# Side-chain swaps in an antibody Fv against a cupin domain protein

The target is the (S)-ureidoglycine aminohydrolase cupin domain-containing protein from Novosphingobium.

Target sequence (residues carry no prefix): MALALPATAALADTGAASITKPAKLASSAVTAALASSAAHHSNEGGAAVSDLPQLHSADKKFMSGAYAVAGPNHGSFTGAGYPVNEFMVFLSGGVTLTSADGTVLEVKAGDAVSIPKGWLGRWDSAGYQKFYVVYDPEKPVE

Starting Fv (heavy chain H: and light chain L:, each numbered sequentially): VH: QVQLVQSGGGLVKPGGSLRLSCAASGFTFSKTFMSWIRQAPGKGLEWVSDISHDGSRKEYADFVKGRLTISRDNVKNSMYLHMNSLRVEDTAVYYCARGPLIFLVWGQGTLVTVSA VL: EIVMTQSPGTLSLSPGETATLSCRASQMDENNVEAWYQQRRGQAPRLLIYGASTRDTDTPDRFRGSGSGTDFILTISRLEPEDFAVYYCQYVNDEPITFGQGTKLEIK

In silico complex, binder last:
Amino acid sequence: MALALPATAALADTGAASITKPAKLASSAVTAALASSAAHHSNEGGAAVSDLPQLHSADKKFMSGAYAVAGPNHGSFTGAGYPVNEFMVFLSGGVTLTSADGTVLEVKAGDAVSIPKGWLGRWDSAGYQKFYVVYDPEKPVE
Amino acid sequence: QVQLVQSGGGLVKPGGSLRLSCAASGFTFSKTFMSWIRQAPGKGLEWVSDISHDGSRKEYADFVKGRLTISRDNVKNSMYLHMNSLRVEDTAVYYCARGPLIFLVWGQGTLVTVSA
Amino acid sequence: EIVMTQSPGTLSLSPGETATLSCRASQMDENNVEAWYQQRRGQAPRLLIYGASTRDTDTPDRFRGSGSGTDFILTISRLEPEDFAVYYCQYVNDEPITFGQGTKLEIK
């Protein structure tokens, strides 16, 4: 059973086509693109999830795209921690990140945030849309 | 420089009440998740309760539910443990600590003794 | 419910020796990791290691954590007098938080 993670739950390789030219996600069109059949759709903890990857490197260790969660979304990273290095820019909504040591960071729409692989903490959101870049130096992001 | 200073312990009879206090300094308390952990004499550590930075999330160990209440005052940079209906087995040193998951900063501990 | 079992209960050694302390979780669920704490007599606990093997910034490099799954080890090389204390492991998981029962490291 795949572990459902708020940032990486829909990153599994399902045979998505690789781009060979620059691809754009216009910020004015991203909501429609995430609703379209081009995105992968799932349900995570009762919230609808949409994942629209664009670039997936040949070695599959790097991916960029757009992602949305329509409703409350919670994660706890207590084992190996956050599964990938991730950079993201929130377009709507946000997230509260509580590190294992108690430090709290509130991230809002318009903010960018970086989460290193292995981070121990909690992810709590009422829903969001983001652009993301993920990278794992050790194994394919899935 | 980072400190948690505790107060409010003491001797109380079974069924009694106490309020423990934990005053924070040297960090941004209002952006910090906090916990209570206790240790009975000669025994190990037991997690008791925790509270989110804004008080919106509070959790309790099963053995204290309904009797202990955690709270915080972000203006005074203080966290509290309100203890009611105390039992002999609640006798312990009570520590406040930073964190929900790992506990980097600890207070000095406050002894609560519940004895007839 | 996860139970953390430490062994041995007491370990008697001399300064300069190497201590090996064990901690076992009753189950491996959700890929949880483990932390180690030191408690000297009359003091609050002090975090030594988290993430099974990552030392806190103030932890001397003679303290080494290892293990995965359900089995974790704390190794203390070149024991110093201040290292004779009680050691607790913690299973790092969401509430409720659980600790092992402790291992007392005492001077032989």

All structures and binding effects here are computed estimates that only experiments could confirm.

1. Q: With the starting Fv as the parent, how does H:p.Leu101Ile/L:p.Asp94Glu fare? A: It ranks worse. H:Ile101 still rests against Thr78, Ala100 and Gly121 and adds Arg122, but loses the backbone hydrogen bond to Ala100. The longer L:Glu94 gives up aspartate's hydrogen bond to Ser76 and salt bridge to Arg122, suggesting that geometry matters as well as charge.

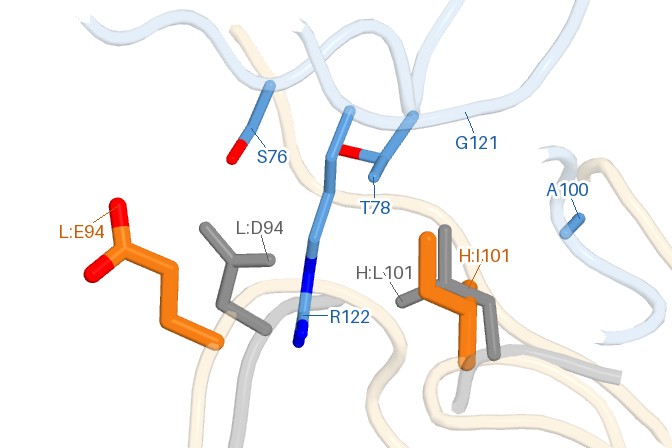
H:p.Leu101Ile/L:p.Asp94Glu with Ser76, Thr78, Ala100 and Arg122, showing old side chains in gray, new ones in orange and target residues in blue. These views use one predicted model apiece and draw its polar contacts as dashes; only those that persist from model to model count as bonds in the text.

2. Q: What does H:p.Thr32Ser/L:p.Glu30Tyr do? A: It ranks about level, so the parent stays. Like threonine, H:Ser32 only grazes Gly102 and Val104. L:Glu30 had just a faint contact with Thr78, so probably little is lost when tyrosine finds no stable partner.

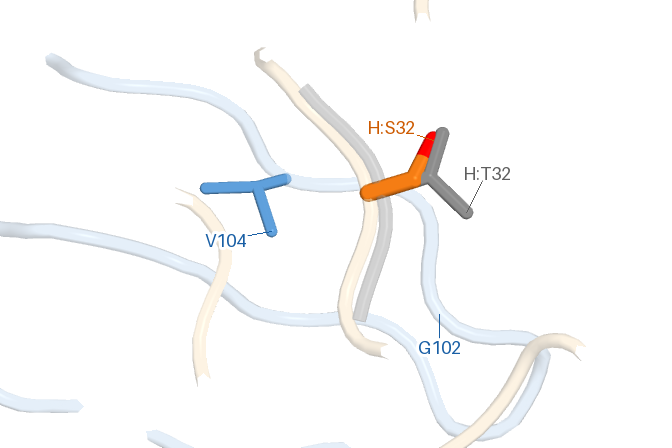
H:p.Thr32Ser beside Gly102 and Val104.

3. Q: And H:p.Thr32Leu/H:p.His53Trp? A: This mutant comes out far behind in the prediction, with no reliable placement on the target. In the parent, H:His53 lies against Val104 and hydrogen-bonds to Glu106. Two bulkier side chains may crowd this target strand.

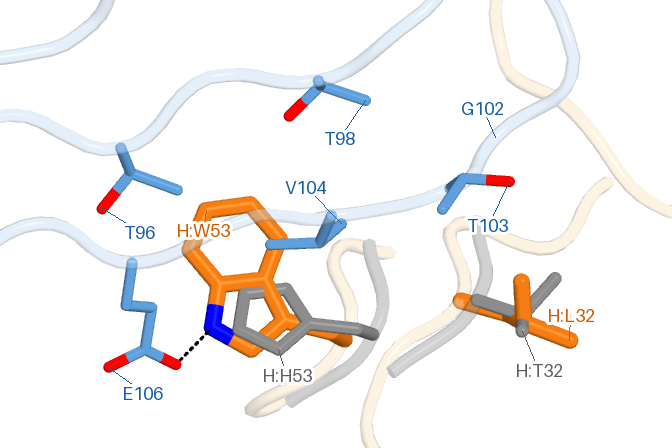
H:p.Thr32Leu/H:p.His53Trp with Gly102, Val104 and Glu106.

4. Q: How does H:p.Leu101Val/L:p.Asn32Gln compare? A: It ranks far worse, and the complex cannot be modelled with confidence. Valine may be too short to cover Thr78, Ala100 and Gly121 as leucine does. L:Asn32 only brushed Thr78 and Gly79, though its swap could contribute.

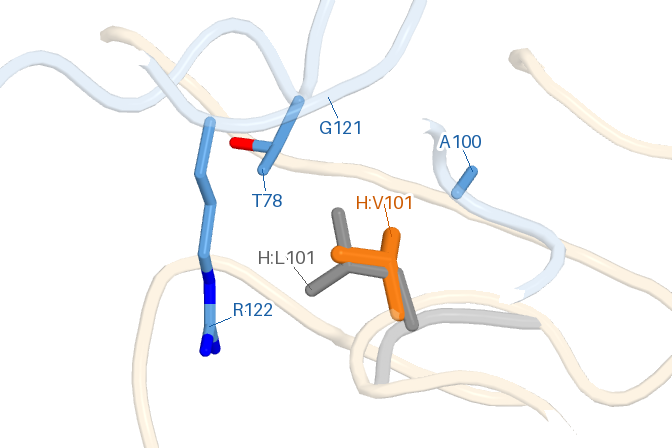
H:p.Leu101Val among Thr78, Ala100, Gly121 and Arg122.

5. Q: What follows from H:p.Lys31Leu/H:p.Phe33Glu? A: The mutant ranks far worse, and its binding geometry is uncertain. In the parent, H:Lys31 and H:Phe33 make backbone hydrogen bonds to Val104 and Gly102 respectively, and the ring covers Thr98 and Gly102. Burying a carboxylate in place of that ring is plausibly costly.

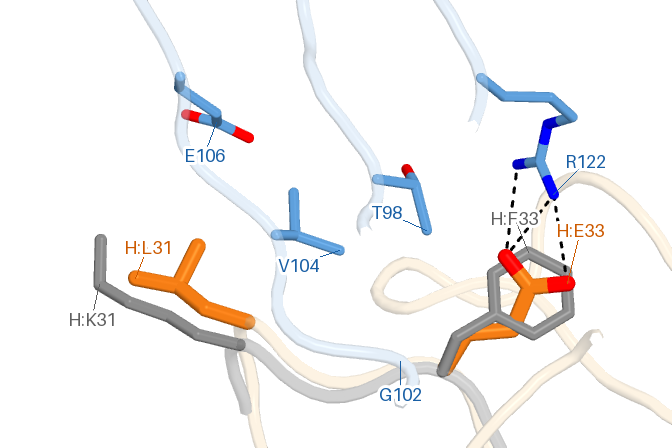
H:p.Lys31Leu/H:p.Phe33Glu with Thr98, Gly102, Val104 and Glu106.

6. Q: Where does H:p.Thr32Arg/H:p.Ile102Glu land? A: Far behind in the prediction, without a dependable structure. H:Ile102 had bonded to the Ala100 backbone and leaned on Ala100 and Asp101. Glutamate there may repel Asp101, while arginine may be too large for H:32.

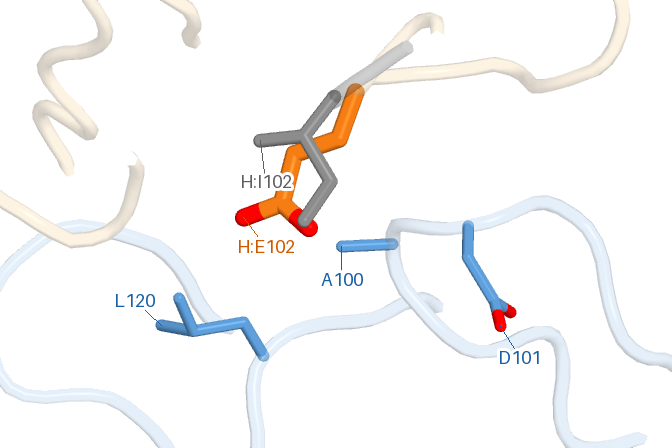
H:p.Ile102Glu near Ala100, Asp101 and Leu120.

7. Q: What about L:p.Tyr50Trp/L:p.Asp94Gly? A: It ranks far worse and yields no trustworthy arrangement. Glycine has no side chain to continue L:Asp94's bonds to Ser76 and Arg122. That seems a likelier cause than replacing the framework residue L:Tyr50, which only skimmed Leu120.

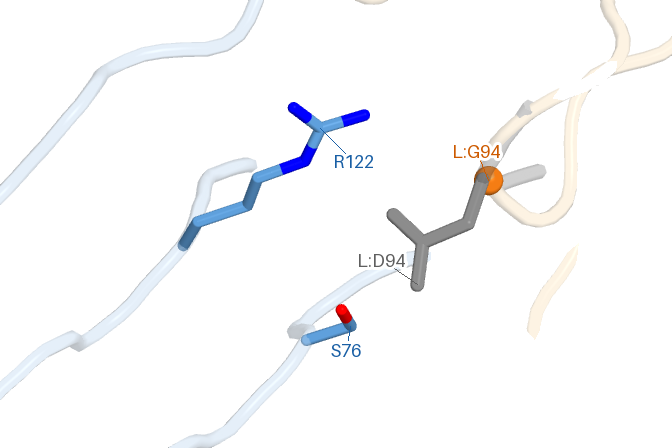
L:p.Asp94Gly with Ser76 and Arg122.

8. Q: How does H:p.Leu104His/L:p.Glu30Gln perform? A: It comes out roughly even and is not kept. H:His104 loses leucine's marginal contact with Asp101. L:Gln30 trades a glancing contact with Thr78 for packing and a hydrogen bond to the backbone of Met1, where a potentially mobile chain end may offer little.

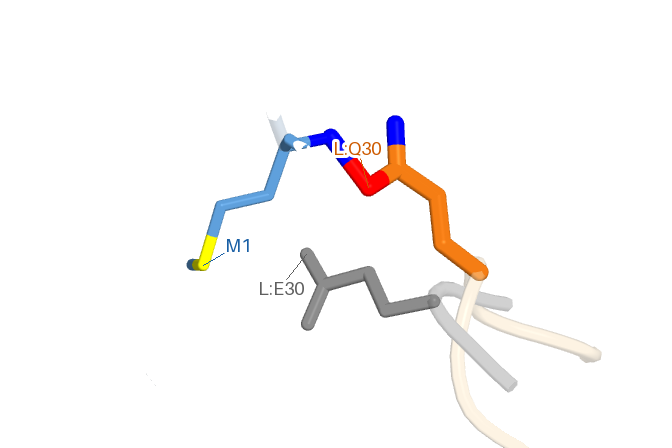
L:p.Glu30Gln with the target's Met1.

9. Q: What happens with H:p.Lys31Leu/H:p.Leu101Met? A: It ranks better and becomes the parent. H:Leu31 retains the backbone bond to Val104 and adds packing against Glu106. Flexible, unbranched H:Met101 preserves leucine's contacts, including the Ala100 backbone bond, and also reaches Arg122, although L:Asn31 loses its backbone bond to Gly79. Either swap could supply the gain, but tolerance of H:Leu31 points to H:Glu33 as the trouble in mutant 5.

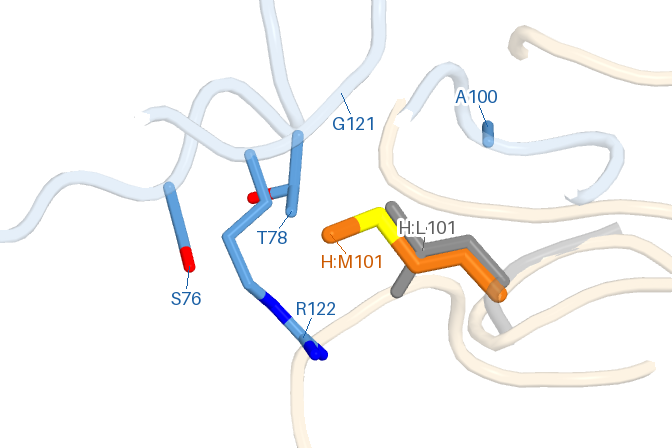
H:p.Leu101Met among Thr78, Ala100, Gly121 and Arg122.

10. Q: How does H:p.Arg57Lys/H:p.Pro100Ile compare with this parent? A: It comes out behind in the prediction. H:Ile100 keeps proline's packing on Thr98, Ala100 and Arg122, and its backbone, which now has an NH, gains a hydrogen bond to Ala100. H:Lys57 loses arginine's contact with Arg122. That packing may have been useful despite the like charges, since the other changes, including a salt bridge from H:Arg98 to Asp101, look favorable.

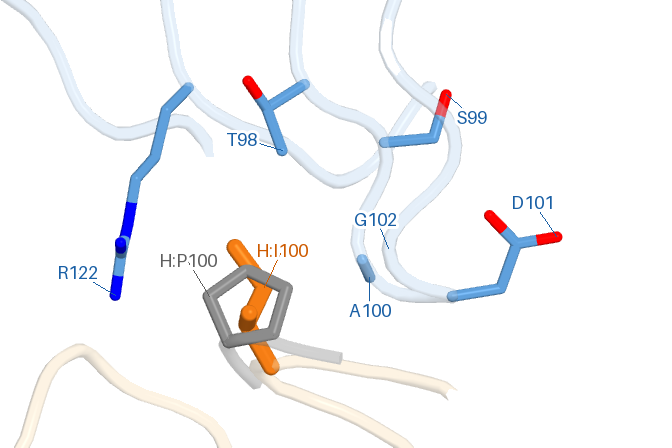
H:p.Pro100Ile with Thr98, Ala100 and Arg122.

11. Q: What is the effect of L:p.Glu30Phe/L:p.Asn93Thr? A: The pair ranks worse. In the current parent, L:Glu30 sits against Gly79 and hydrogen-bonds to its backbone, and phenylalanine does neither. This probably explains the drop, as L:93 hardly meets Thr78 before or after.

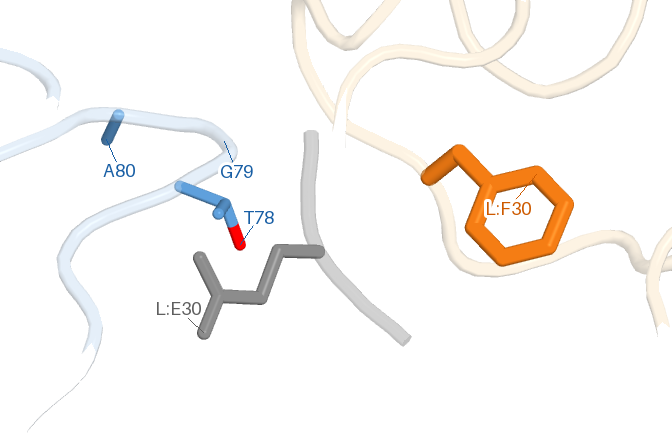
L:p.Glu30Phe with Thr78, Gly79 and Ala80.

12. Q: And H:p.Arg98Gly/H:p.Gly99His? A: It falls far behind in the prediction, and no clear binding mode emerges. Both original residues had only slight contacts within the stretch from Ala100 to Thr103, which explain little. Moving a glycine may reshape CDR-H3.

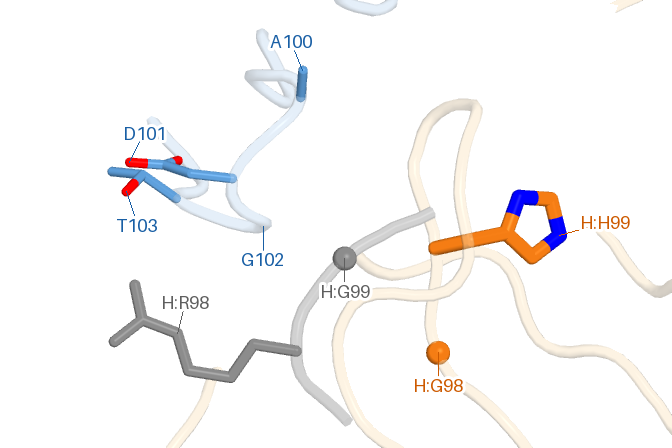
H:p.Arg98Gly/H:p.Gly99His with Ala100, Asp101, Gly102 and Thr103.

13. Q: How does H:p.Arg57Asp/L:p.Asp94Ser fare? A: It ranks far worse, leaving the Fv's position unresolved. An acid at H:57 might seem to suit Arg122, but the mutant removes both the arginine that packed there and L:Asp94's salt bridge. Either loss could be responsible.

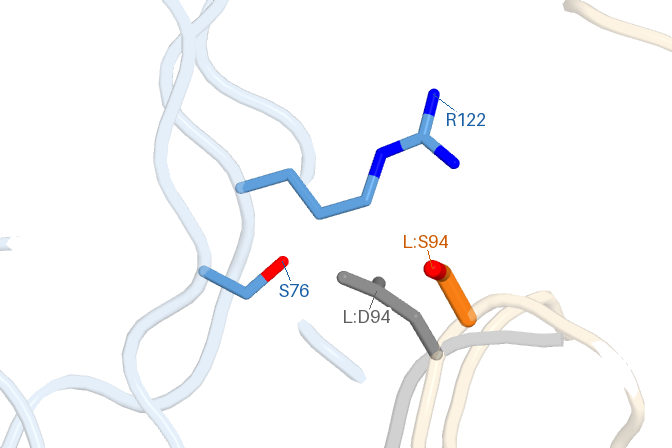
L:p.Asp94Ser with Ser76 and Arg122.

14. Q: Where does H:p.Phe33His/H:p.Pro100Leu land? A: It comes out ahead in the prediction and is the new parent. H:His33, still a flat ring, keeps the contacts with Thr98 and Gly102. H:Leu100 maintains proline's packing and adds a backbone bond to Ala100, while H:Leu31 settles against Val104. H:Met101's packing and L:Glu95's salt bridge with Arg122 are lost. Mutant 10 gained the same backbone bond, so that bond alone does not ensure improvement.

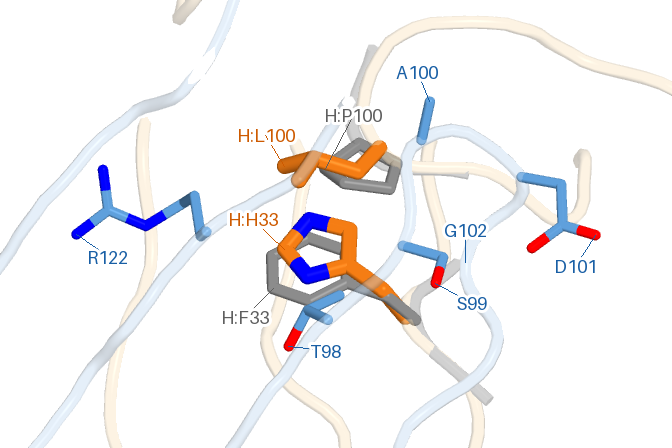
H:p.Phe33His/H:p.Pro100Leu with Thr98, Ala100, Gly102 and Arg122.

15. Q: What does H:p.Leu31Phe/H:p.Leu100Phe do? A: This mutant ranks far worse. Both backbone bonds survive, but H:Phe31 loses packing against Val104 and H:Phe100 against Ala100. The larger, rigid rings apparently fit these surfaces less closely than leucine.

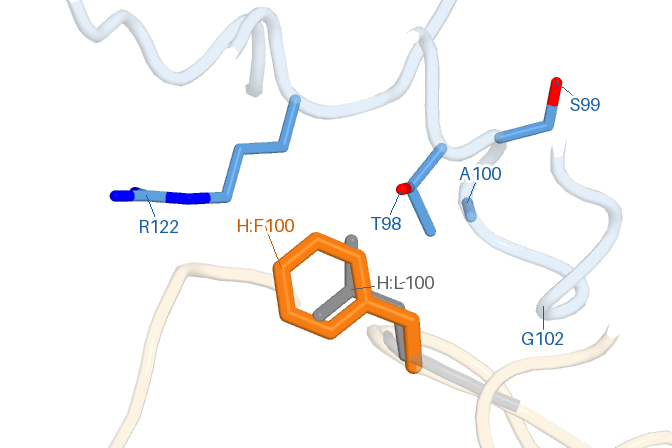
H:p.Leu100Phe with Thr98, Ala100 and Arg122.

16. Q: What about H:p.Thr32Ala/L:p.Ala52Glu? A: It ranks better, and both swaps are kept. H:Ala32 grazes Gly102 and Val104 as threonine did, L:52 has no stable target contact either way, and L:Asn93 loses a hydrogen bond to Thr78. The contacts do not explain the gain.

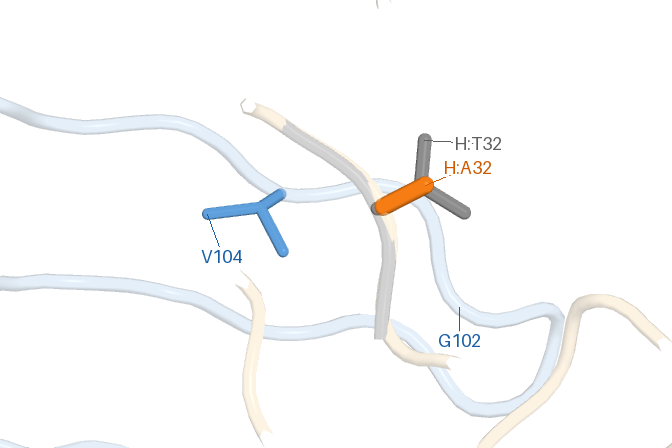
H:p.Thr32Ala beside Gly102 and Val104.

Mutant 16 is the best design overall and comes out far ahead of the start in the prediction. It carries H:p.Lys31Leu/H:p.Thr32Ala/H:p.Phe33His/H:p.Pro100Leu/H:p.Leu101Met/L:p.Ala52Glu, and its interface is modelled with confidence.

Final sequence: VH: QVQLVQSGGGLVKPGGSLRLSCAASGFTFSLAHMSWIRQAPGKGLEWVSDISHDGSRKEYADFVKGRLTISRDNVKNSMYLHMNSLRVEDTAVYYCARGLMIFLVWGQGTLVTVSA VL: EIVMTQSPGTLSLSPGETATLSCRASQMDENNVEAWYQQRRGQAPRLLIYGESTRDTDTPDRFRGSGSGTDFILTISRLEPEDFAVYYCQYVNDEPITFGQGTKLEIK

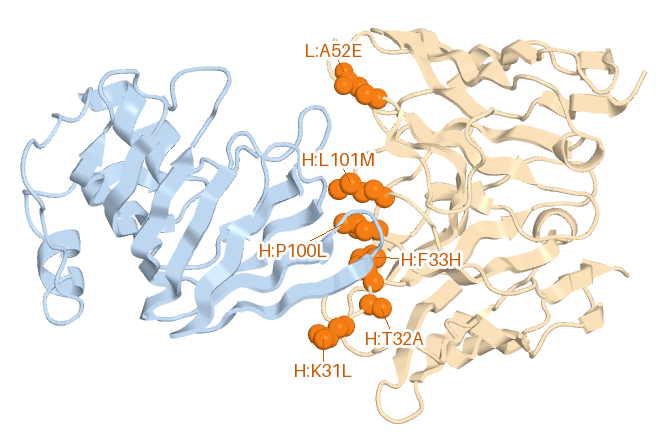
The final complex, with the target pale blue, the binder pale orange and side chains that differ from the start as orange spheres.

The predictions favor a binder that pairs with the target's backbone: H:31 with Val104, H:33 with Gly102, and H:100 through H:102 with Ala100. Around these bonds they prefer nonpolar, non-aromatic side chains (H:Leu31, H:Leu100, H:Met101 and H:Ile102), a ring at H:33 and a small residue at H:32. They also favor keeping H:His53 for Glu106, H:Arg57 against Arg122, and L:Asp94, which holds Ser76 in the final model and whose every replacement came in a losing mutant. L:Asn31 and L:Val33 complete the interface around Gly79.

The same predictions argue against acids at H:33 or H:102, beta-branched residues at H:101, added bulk at H:32 or H:53, phenylalanines at H:31 and H:100 together, and replacing the H:Arg98 and H:Gly99 pair. Because every mutant carries two swaps, each single-position preference remains an inference.